# A Walk Through a Minibinder Interface, One Substitution at a Time

## The starting complex

The target was a catechol 2,3-dioxygenase-like lactoylglutathione lyase family enzyme from *Agromyces*. The binder was a small protein of 92 residues. Every structure and every binding outcome described here was computed; none was measured.

Target sequence: MNLYPVLGTTDVQASAGFYREHFGFDVTFDTDWYVSLRHPLPPHAEIALLDAAHQSIPADFRVPAAGVIVNIEVDDVDVLASALEAAGVPIAQELRSEGFGQRHVIVRDPGGVLVDVITPIPPSDEYAASFAADGAAG

Starting binder sequence: MSRISPETVAQFEELHDELGEAESKEEQDQILMQMGMLVREFNNKGSLRVSVHEKRDEDGQVYYSMELAQIDEDGNSHGTVNIEAVKVKDFN

Structure prediction before any mutation:
């Protein structure tokens, strides 16, 4: 089984450029109204951008993508968060660490889609103490 | 690093030529979607980038240009093949 979202946007090139520039996706198919992206690292995640007004979309659904969050796990979110801020990318939630074991920042892509950029971290001492399950990690 | 095979180039050239025969915007879009499906088929075996764009010259003639390239482990393009532009009807 292979899964990839197709996100409607009002500016296909700007939206595709965002994922290419900031997250290292490669453009694999590039047209005026549809761009396919594939990440060079395993598991080779894919995403596509589509002109939200394109007639291949059922008429009632020709709107920019909404109500979806794209989650991207990265090795060092502190580095990416700094780069995203310096590039002027809109921040929807500031970089923070969650007690349950993730450090993340939430940004908006050029189409307004939320992108949750995550680095897994150890749970806080409070959470670790509450959920300490020796052997279960084995 | 492997080069783009002549067979792969020929498959995309055939679809590119079909754009020149398209009688509607819908037909062009269907051919472009076929190209996208073909790119996916080849990227299960290696890293391929295909770029296809509508262009207009100074006299208003509309044409499509196509470029095929390989993408290496660092995301750089290699072995670029430029396909001769095909004139198309202006459906705009």
């Amino acid at each position: 089984m292979n899964l990839y979202p197709v996100l409607g946007t009002t500016d296909v090139q700007a939206s595709a450029g965002f994922y290419r520039e900031h997250f290292g996706f490669d453009v694999t198919f590039d047209t005026d109204w549809y761009v396919s992206l594939r990440h060079p690292l395993p598991p080779h995640a894919e995403i596509a951008l589509l002109d939200a007004a394109h007639q291949s979309i059922p008429a009632d659904f020709r709107v920019p993508a909404a109500g979806v969050i794209v989650n991207i796990e990265v090795d060092d979110v502190d580095v990416l968060a700094s780069a995203l801020e310096a590039a002027g990318v809109p921040i929807a939630q500031e970089l923070r660490s969650e007690g349950f074991g993730q450090r993340h920042v939430i940004v908006r892509d050029p189409g307004g889609v939320l992108v949750d950029v995550i680095t897994p971290i150890p749970p806080s001492d409070e959470y670790a103490a509450s959920f300490a399950a020796d052997g279960a990690a084995g | 690093m492997s080069r783009i095979s002549p067979e792969t180039v020929a498959q995309f050239e055939e679809l590119h030529d079909e754009l020149g025969e398209a009688e509607s915007k819908e037909e062009q879009d269907q051919i472009l979607m076929q190209m996208g499906m073909l790119v996916r088929e080849f990227n299960n075996k290696g890293s391929l980038r295909v770029s296809v764009h509508e262009k207009r010259d100074e006299d208003g003639q509309v044409y499509y240009s196509m470029e095929l390239a390989q993408i290496d482990e660092d995301g750089n393009s290699h072995g670029t093949v430029n396909i001769e532009a095909v004139k198309v009807k202006d459906f705009n």

The starting design met the target with two elements, its second helix and its first strand. On the helix, Asp29 hydrogen-bonded to the target's Trp33 and His54, while Leu32 and Met33 packed on that same Trp33. Further along, Met35 and Val39 covered the target's Phe29, and Arg40 formed a salt bridge with the target's Glu46 while resting on its Tyr4.

The strand ran beside the target's own strand. Val50 and Val52 paired with it through backbone hydrogen bonds to the target's Thr28 and Asp30. His53 and Glu54 reached the target's Asp30 and Asp32, an acidic patch. Arg49 packed on the target's Val27 and Thr28, and Ile71, on the second strand, touched the target's Asp26.

Each candidate below was compared with the best design so far, called the baseline.

## Strand 1 and the neighboring helix face

The first candidate carried Ser47 to Arg and Ser51 to Thr. Flagging this pair: probably far looser than the baseline. Both serines sat on strand 1, where Ser47 came only marginally near the target's Arg38 and Ser51 near its Asp30. The model did not settle on a trustworthy placement for the changed binder, so there were no new contacts to explain the drop, and the two substitutions could not be told apart. The baseline was unchanged.

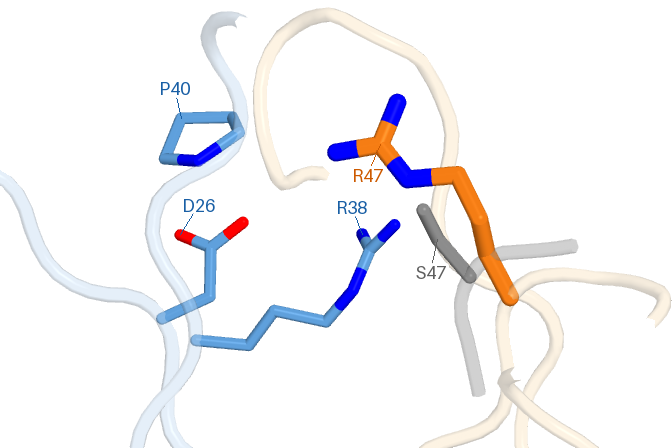
Ser47 to Arg, with the old side chain in gray, the new one in orange, and the target's Asp26, Arg38 and Pro40 in blue. Throughout, dashed lines are the polar contacts of just the one model drawn; the description keeps to bonds found in a majority of the models.

The next candidate combined Gly36 to Ala with Ser51 to His. It would seem that this pair left affinity for the target much lower. Gly36 lay on the helix at the fringe of the target's Phe29, and Ser51 again sat near Asp30. Here too the prediction gave no reliable arrangement, so the cause stayed open. The starting design remained the baseline.

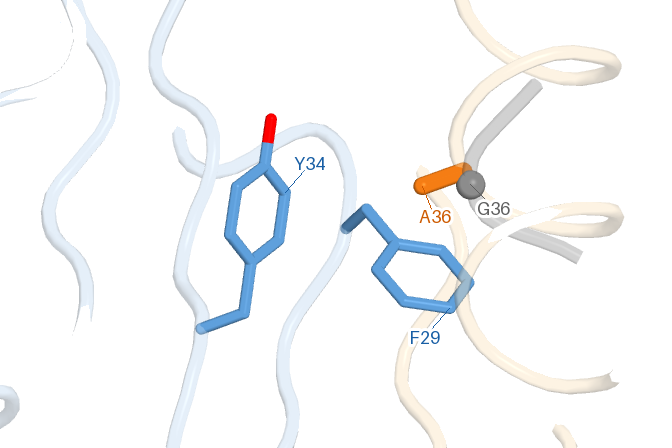
Gly36 to Ala, shown with the target's Phe29 and Tyr34.

Arg3 to Glu and Ser51 to Thr came next. With both in place, the binder appeared to underperform the baseline by a wide margin. Arg3, in a loop near the start of the chain, had made no lasting contact with the target, and Ser51 had only a glancing one with Asp30. No dependable complex was predicted, and the old contacts were too slight to account for so large a loss. The baseline stood.

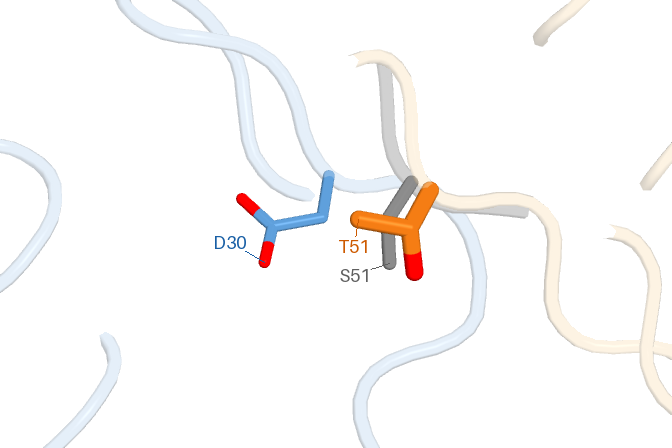
Ser51 to Thr, shown with the target's Asp30.

## Around the target's Trp33 and Asp32

The following candidate made one substitution, Leu32 to Ile. As far as binding the target went, it was predicted to be beneficial. Leu32 had packed on the target's Trp33 from the helix. Ile32 kept that contact and also reached the target's Phe29 and Thr31. The two side chains are equally hydrophobic and similar in size, so the gain plausibly came from isoleucine's different shape, which seemed to spread over more of this surface. Ile32 was carried forward into a new baseline.

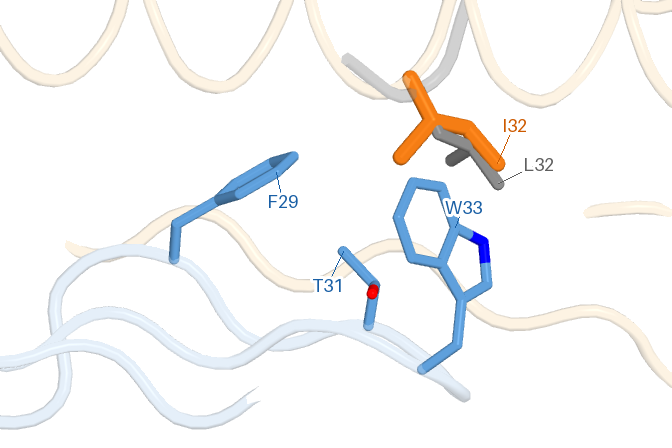
Leu32 to Ile, shown with the target's Phe29, Thr31 and Trp33.

Next came Glu54 to Pro, again alone. Flagging it: probably looser than the baseline. Glu54, on strand 1, had used its backbone to hydrogen-bond to the target's Asp32. Pro54 merely packed against that aspartate, and the neighboring His53 lost its own hydrogen bond there. Proline's ring restricts the backbone and limits its hydrogen bonding, which probably explains the loss. The Ile32 design stayed the baseline.

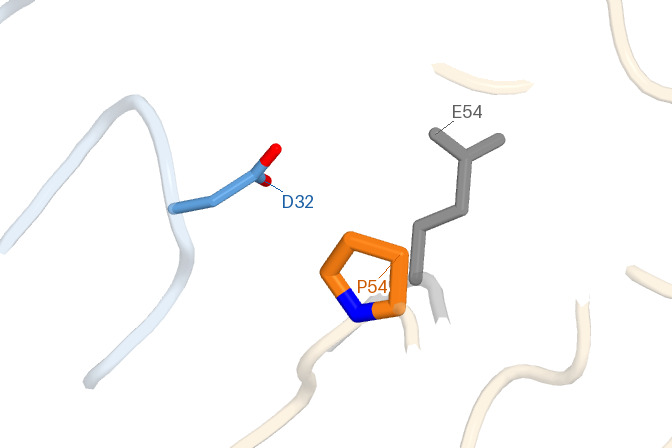
Glu54 to Pro, shown with the target's Asp32.

Two adjacent strand residues then changed together, Val52 to His and His53 to Thr. It would seem that the pair left affinity far lower. Val52 had packed on the target's Phe29 while its backbone paired with Asp30. His53 had packed on Asp30 and Thr31 and hydrogen-bonded to Asp32. The new binder's position could not be predicted with confidence. One plausible reason is that a polar histidine suited the aromatic Phe29 less well than valine did, but the pair was never separated. The baseline did not move.

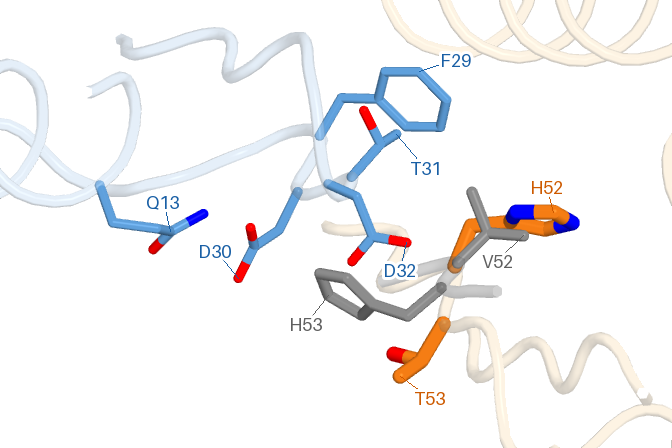
Val52 to His and His53 to Thr, shown with the target's Gln13, Phe29, Asp30, Thr31 and Asp32.

## Between the helix and the strand

The next candidate changed two helix residues, Met33 to Phe and Gly36 to Ser. With both in place, the binder appeared to match the baseline. Met33 had packed on the target's Trp33 and Tyr34; Phe33 kept both and added Ser56. Ser36 now packed on Phe29, which Gly36 had scarcely met. Against that, Asp29 lost its hydrogen bond to Trp33, and Ile32 lost its contact with Thr31. Gains and losses may have cancelled. The pair was not carried forward.

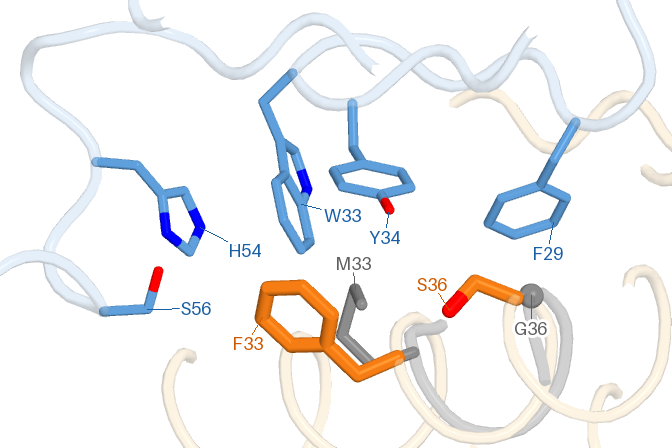
Met33 to Phe and Gly36 to Ser, shown with the target's Phe29, Trp33, Tyr34, His54 and Ser56.

Asp29 to Gln and Arg49 to Trp followed. As far as binding went, the pair was predicted to be strongly detrimental. On the helix, Gln29 still packed on the target's Trp33 and His54 and hydrogen-bonded to His54, but gave up the bond to Trp33. On the strand, Arg49 had hydrogen-bonded to the backbone of the target's Val27; Trp49 packed on Val27 and Thr28 instead. His53 even gained a hydrogen bond to Asp30. These shifts looked too mild to explain the size of the loss. The baseline held.

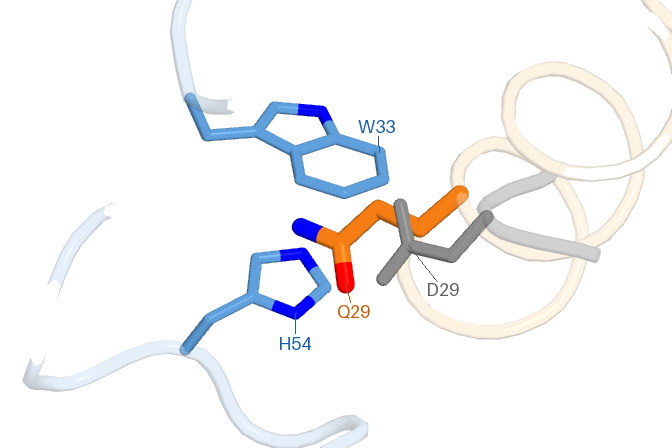
Asp29 to Gln, shown with the target's Trp33 and His54.

Then came Ile32 to Met and Asn43 to Leu, both on the helix. Flagging this pair: probably far looser than the baseline. Ile32 had covered the target's Phe29, Thr31 and Trp33, while Asn43, near the helix's end, had hydrogen-bonded to the target's Arg38 through its backbone. The model offered no believable pose for the new pair. Leucine's side chain has no polar group to offer a charged arginine, which may have contributed, though Met32 could equally have been at fault. Ile32 and Asn43 stayed.

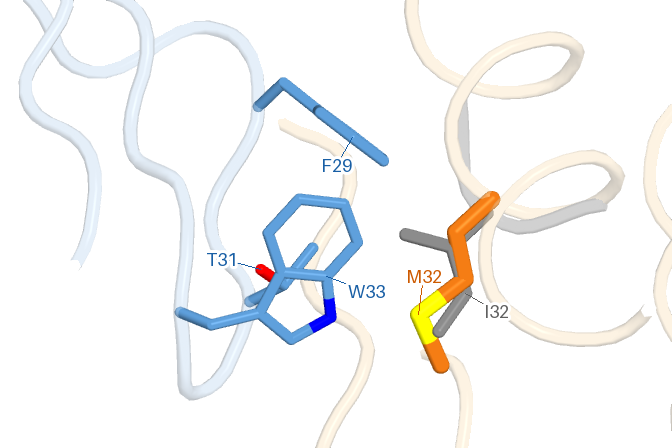
Ile32 to Met, shown with the target's Phe29, Thr31 and Trp33.

The candidate after that joined Asn43 to Gln with Arg49 to Phe. It would seem that the pair left affinity higher. Gln43 packed on the target's Arg38, replacing the backbone hydrogen bond. Phe49 gave up Arg49's bond to the Val27 backbone and packed on Val27, Thr28 and Asp30. The added hydrophobic contact may have helped, but Trp49 had also packed here in a much weaker candidate, so bulk alone was not a sufficient account. Both substitutions entered the new baseline.

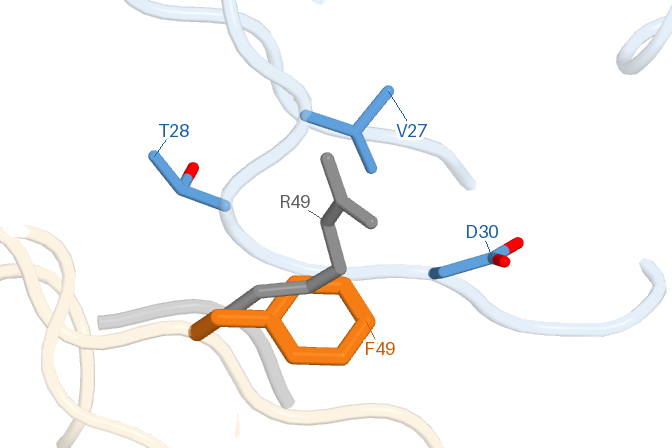
Arg49 to Phe, shown with the target's Val27, Thr28 and Asp30.

## The acidic edge: Asp30 and Asp32

His53 to Arg was tried alone. With it in place, the binder appeared to match the baseline. His53 had packed on the target's Asp30 and Thr31 and hydrogen-bonded to Asp30 and Asp32. Arg53 exchanged these for salt bridges with both aspartates and a hydrogen bond to Gln13. Positive charge suits this acidic patch, but the lost packing, and the binder's Glu54 now crowding the like-charged Asp32, may have offset the benefit. His53 was kept.

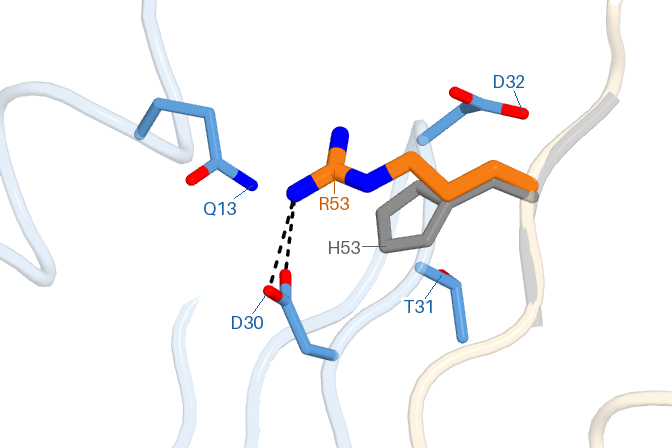
His53 to Arg, shown with the target's Gln13, Asp30, Thr31 and Asp32.

Glu54 to Thr and Glu73 to Ala came next. As far as binding went, the pair was predicted to be detrimental. Thr54 kept the backbone hydrogen bond to the target's Asp32 and added another to the same residue. Glu73, in a loop, had no stable partner on the target, and Ala73 came only slightly near Pro40. Nothing in these contacts explained the loss. The baseline was retained.

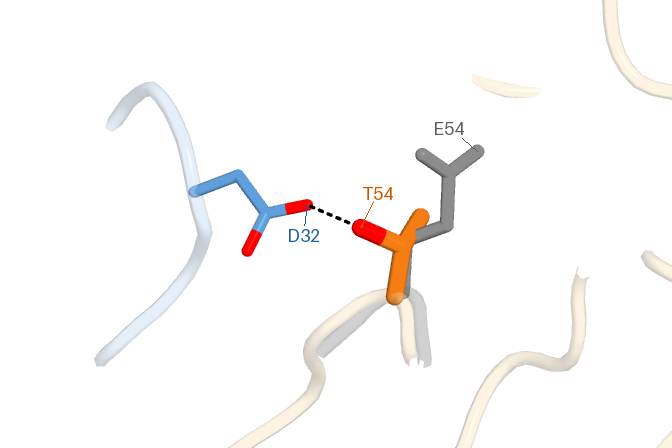
Glu54 to Thr, shown with the target's Asp32.

## The helix's polar contacts and the strand's outer face

The next candidate held Asp29 to Gln and Arg40 to Asn. Flagging this pair: probably far looser than the baseline. Asp29 had bonded to and packed on the target's Trp33 and His54; Arg40 had packed on Tyr4 and formed a salt bridge with Glu46. No firm placement emerged for the altered binder. Asparagine is uncharged and cannot replace that salt bridge, a likely contributor, though Gln29 may have mattered as well. Neither was carried forward.

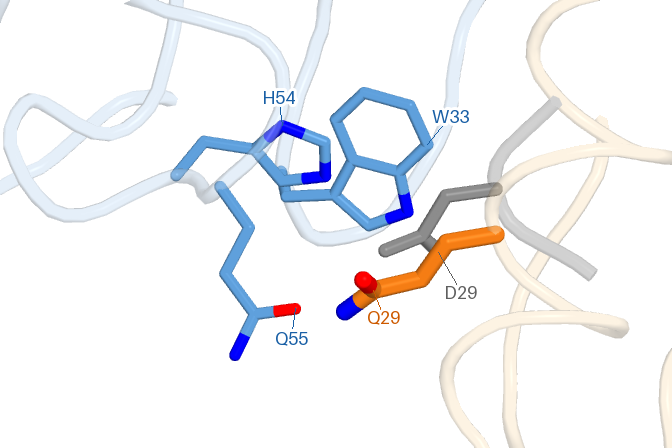
Asp29 to Gln, shown with the target's Trp33, His54 and Gln55.

Ser47 to Arg then returned, this time with Phe49 to Arg, which restored the starting residue at position 49. It would seem that the pair left affinity higher. Ser47 had hydrogen-bonded to the target's Arg38; Arg47 formed a salt bridge with Asp26 and packed on Pro40. Arg49 gave up Phe49's packing on Thr28 but kept Val27 and formed a salt bridge with Asp30. Placing positive charges beside the target's aspartates probably helped, though the share of each arginine was unknown. Both joined the new baseline.

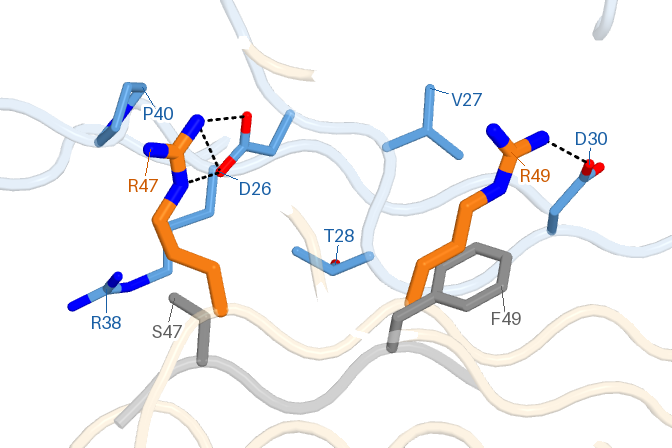
Ser47 to Arg and Phe49 to Arg, shown with the target's Asp26, Val27, Thr28, Asp30, Arg38 and Pro40.

## The helix face over Phe29 and Tyr34

Met33 to Leu and Gly36 to Ala followed. With both in place, the binder appeared to match the baseline. Leu33 kept the packing on the target's Trp33 and Tyr34, and Ala36 packed on Phe29 and Tyr34. Gln43 also touched Thr28, and Val52 touched Phe29, but Arg49 lost its salt bridge with Asp30. The extra packing may have paid only for that lost charge pairing. Met33 and Gly36 remained.

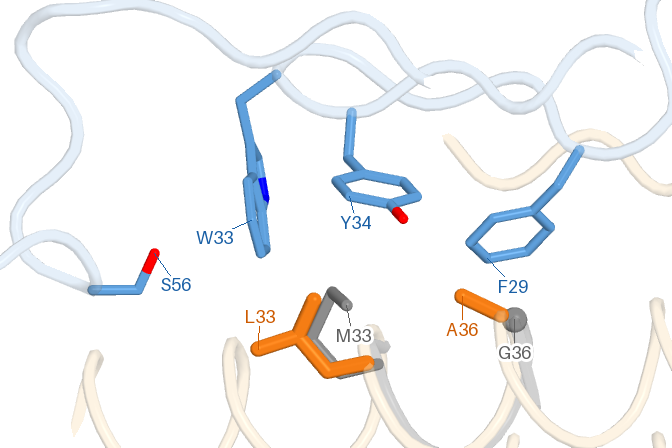
Met33 to Leu and Gly36 to Ala, shown with the target's Phe29, Trp33, Tyr34 and Ser56.

The next candidate paired Gly36 to Ala with Ser51 to Val. As far as binding went, it was predicted to be strongly detrimental. Ala36 packed on the target's Phe29, as did Val52, and Val51 pressed against Asp30. Meanwhile Arg49 lost its salt bridge with Asp30, His53 lost its packing on Asp30 and Thr31, and Glu54 drew close to the like-charged Asp32. A hydrophobic valine is a poor match for a charged aspartate, which may be part of the reason. The baseline was unchanged.

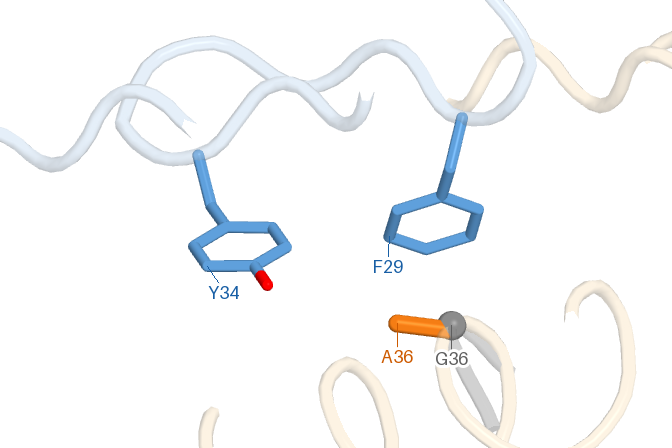
Gly36 to Ala, shown with the target's Phe29 and Tyr34.

Met33 to Ser and Gln43 to Lys were then tested together. Flagging this pair: probably looser than the baseline. Met33 had packed on the target's Trp33 and Tyr34, and Gln43 on Arg38; neither replacement held a lasting contact. Arg49's salt bridge with Asp30 and Ile71's contact with Asp26 disappeared too, while His53 gained a hydrogen bond to Asp30. Serine is probably too small and polar to cover the aromatic pair, though Lys43, which shares Arg38's charge, may also have hurt. The Arg47 and Arg49 design remained the baseline.

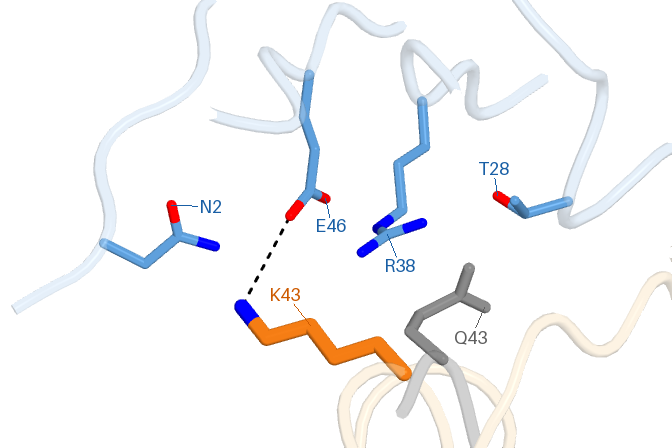
Gln43 to Lys, shown with the target's Asn2, Thr28, Arg38 and Glu46.

## The finished design

That baseline was the best design overall, and its predicted binding was far better than the start's. It differed from the starting design by Leu32 to Ile, Asn43 to Gln and Ser47 to Arg; position 49 had gone from arginine to phenylalanine and back. The model placed this complex with confidence.

Final binder sequence: MSRISPETVAQFEELHDELGEAESKEEQDQIIMQMGMLVREFQNKGRLRVSVHEKRDEDGQVYYSMELAQIDEDGNSHGTVNIEAVKVKDFN

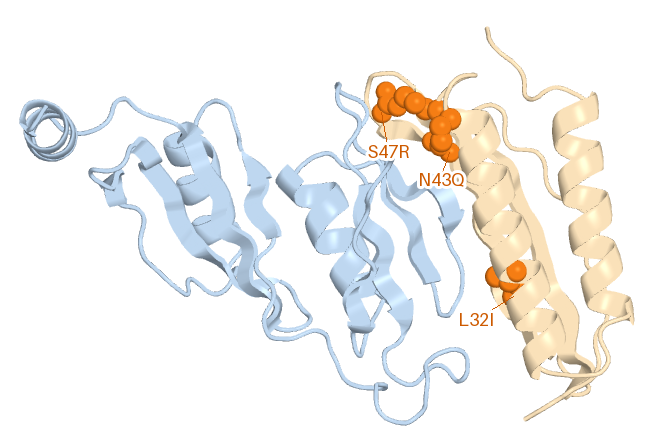
The whole final complex, with the target in pale blue, the binder in pale orange, and the side chains that differ from the start as orange spheres.

## What this target wants from a binder

The predictions favored a hydrophobic helix face over the target's Phe29, Trp33 and Tyr34. Position 32 had the clearest evidence, because isoleucine beat leucine on its own. Position 33 seemed to accept methionine, phenylalanine or leucine, while serine appeared only in a weaker pair. Met35 and Val39 packed on Phe29 but were never varied. Filling in Gly36 brought contacts without any predicted gain.

Around that face, polar and charged residues looked worth keeping. Asp29 and Arg40 were replaced only in much weaker pairs. Glutamine at position 43 belonged to an improved pair, whereas leucine and lysine there belonged to weaker ones.

On the strand, the predictions favored backbone pairing through Val50 and Val52, with positive charge facing the target's acidic residues. Arg47 and Arg49 improved the design together, yet Arg47 had also appeared in a failing pair with Thr51, so its value may depend on its surroundings. Histidine and arginine were about equal at position 53. Proline at 54 was best avoided, since it did harm alone. Ser51 was best left as it was: threonine, histidine and valine there all came with large predicted losses, though always beside a second substitution.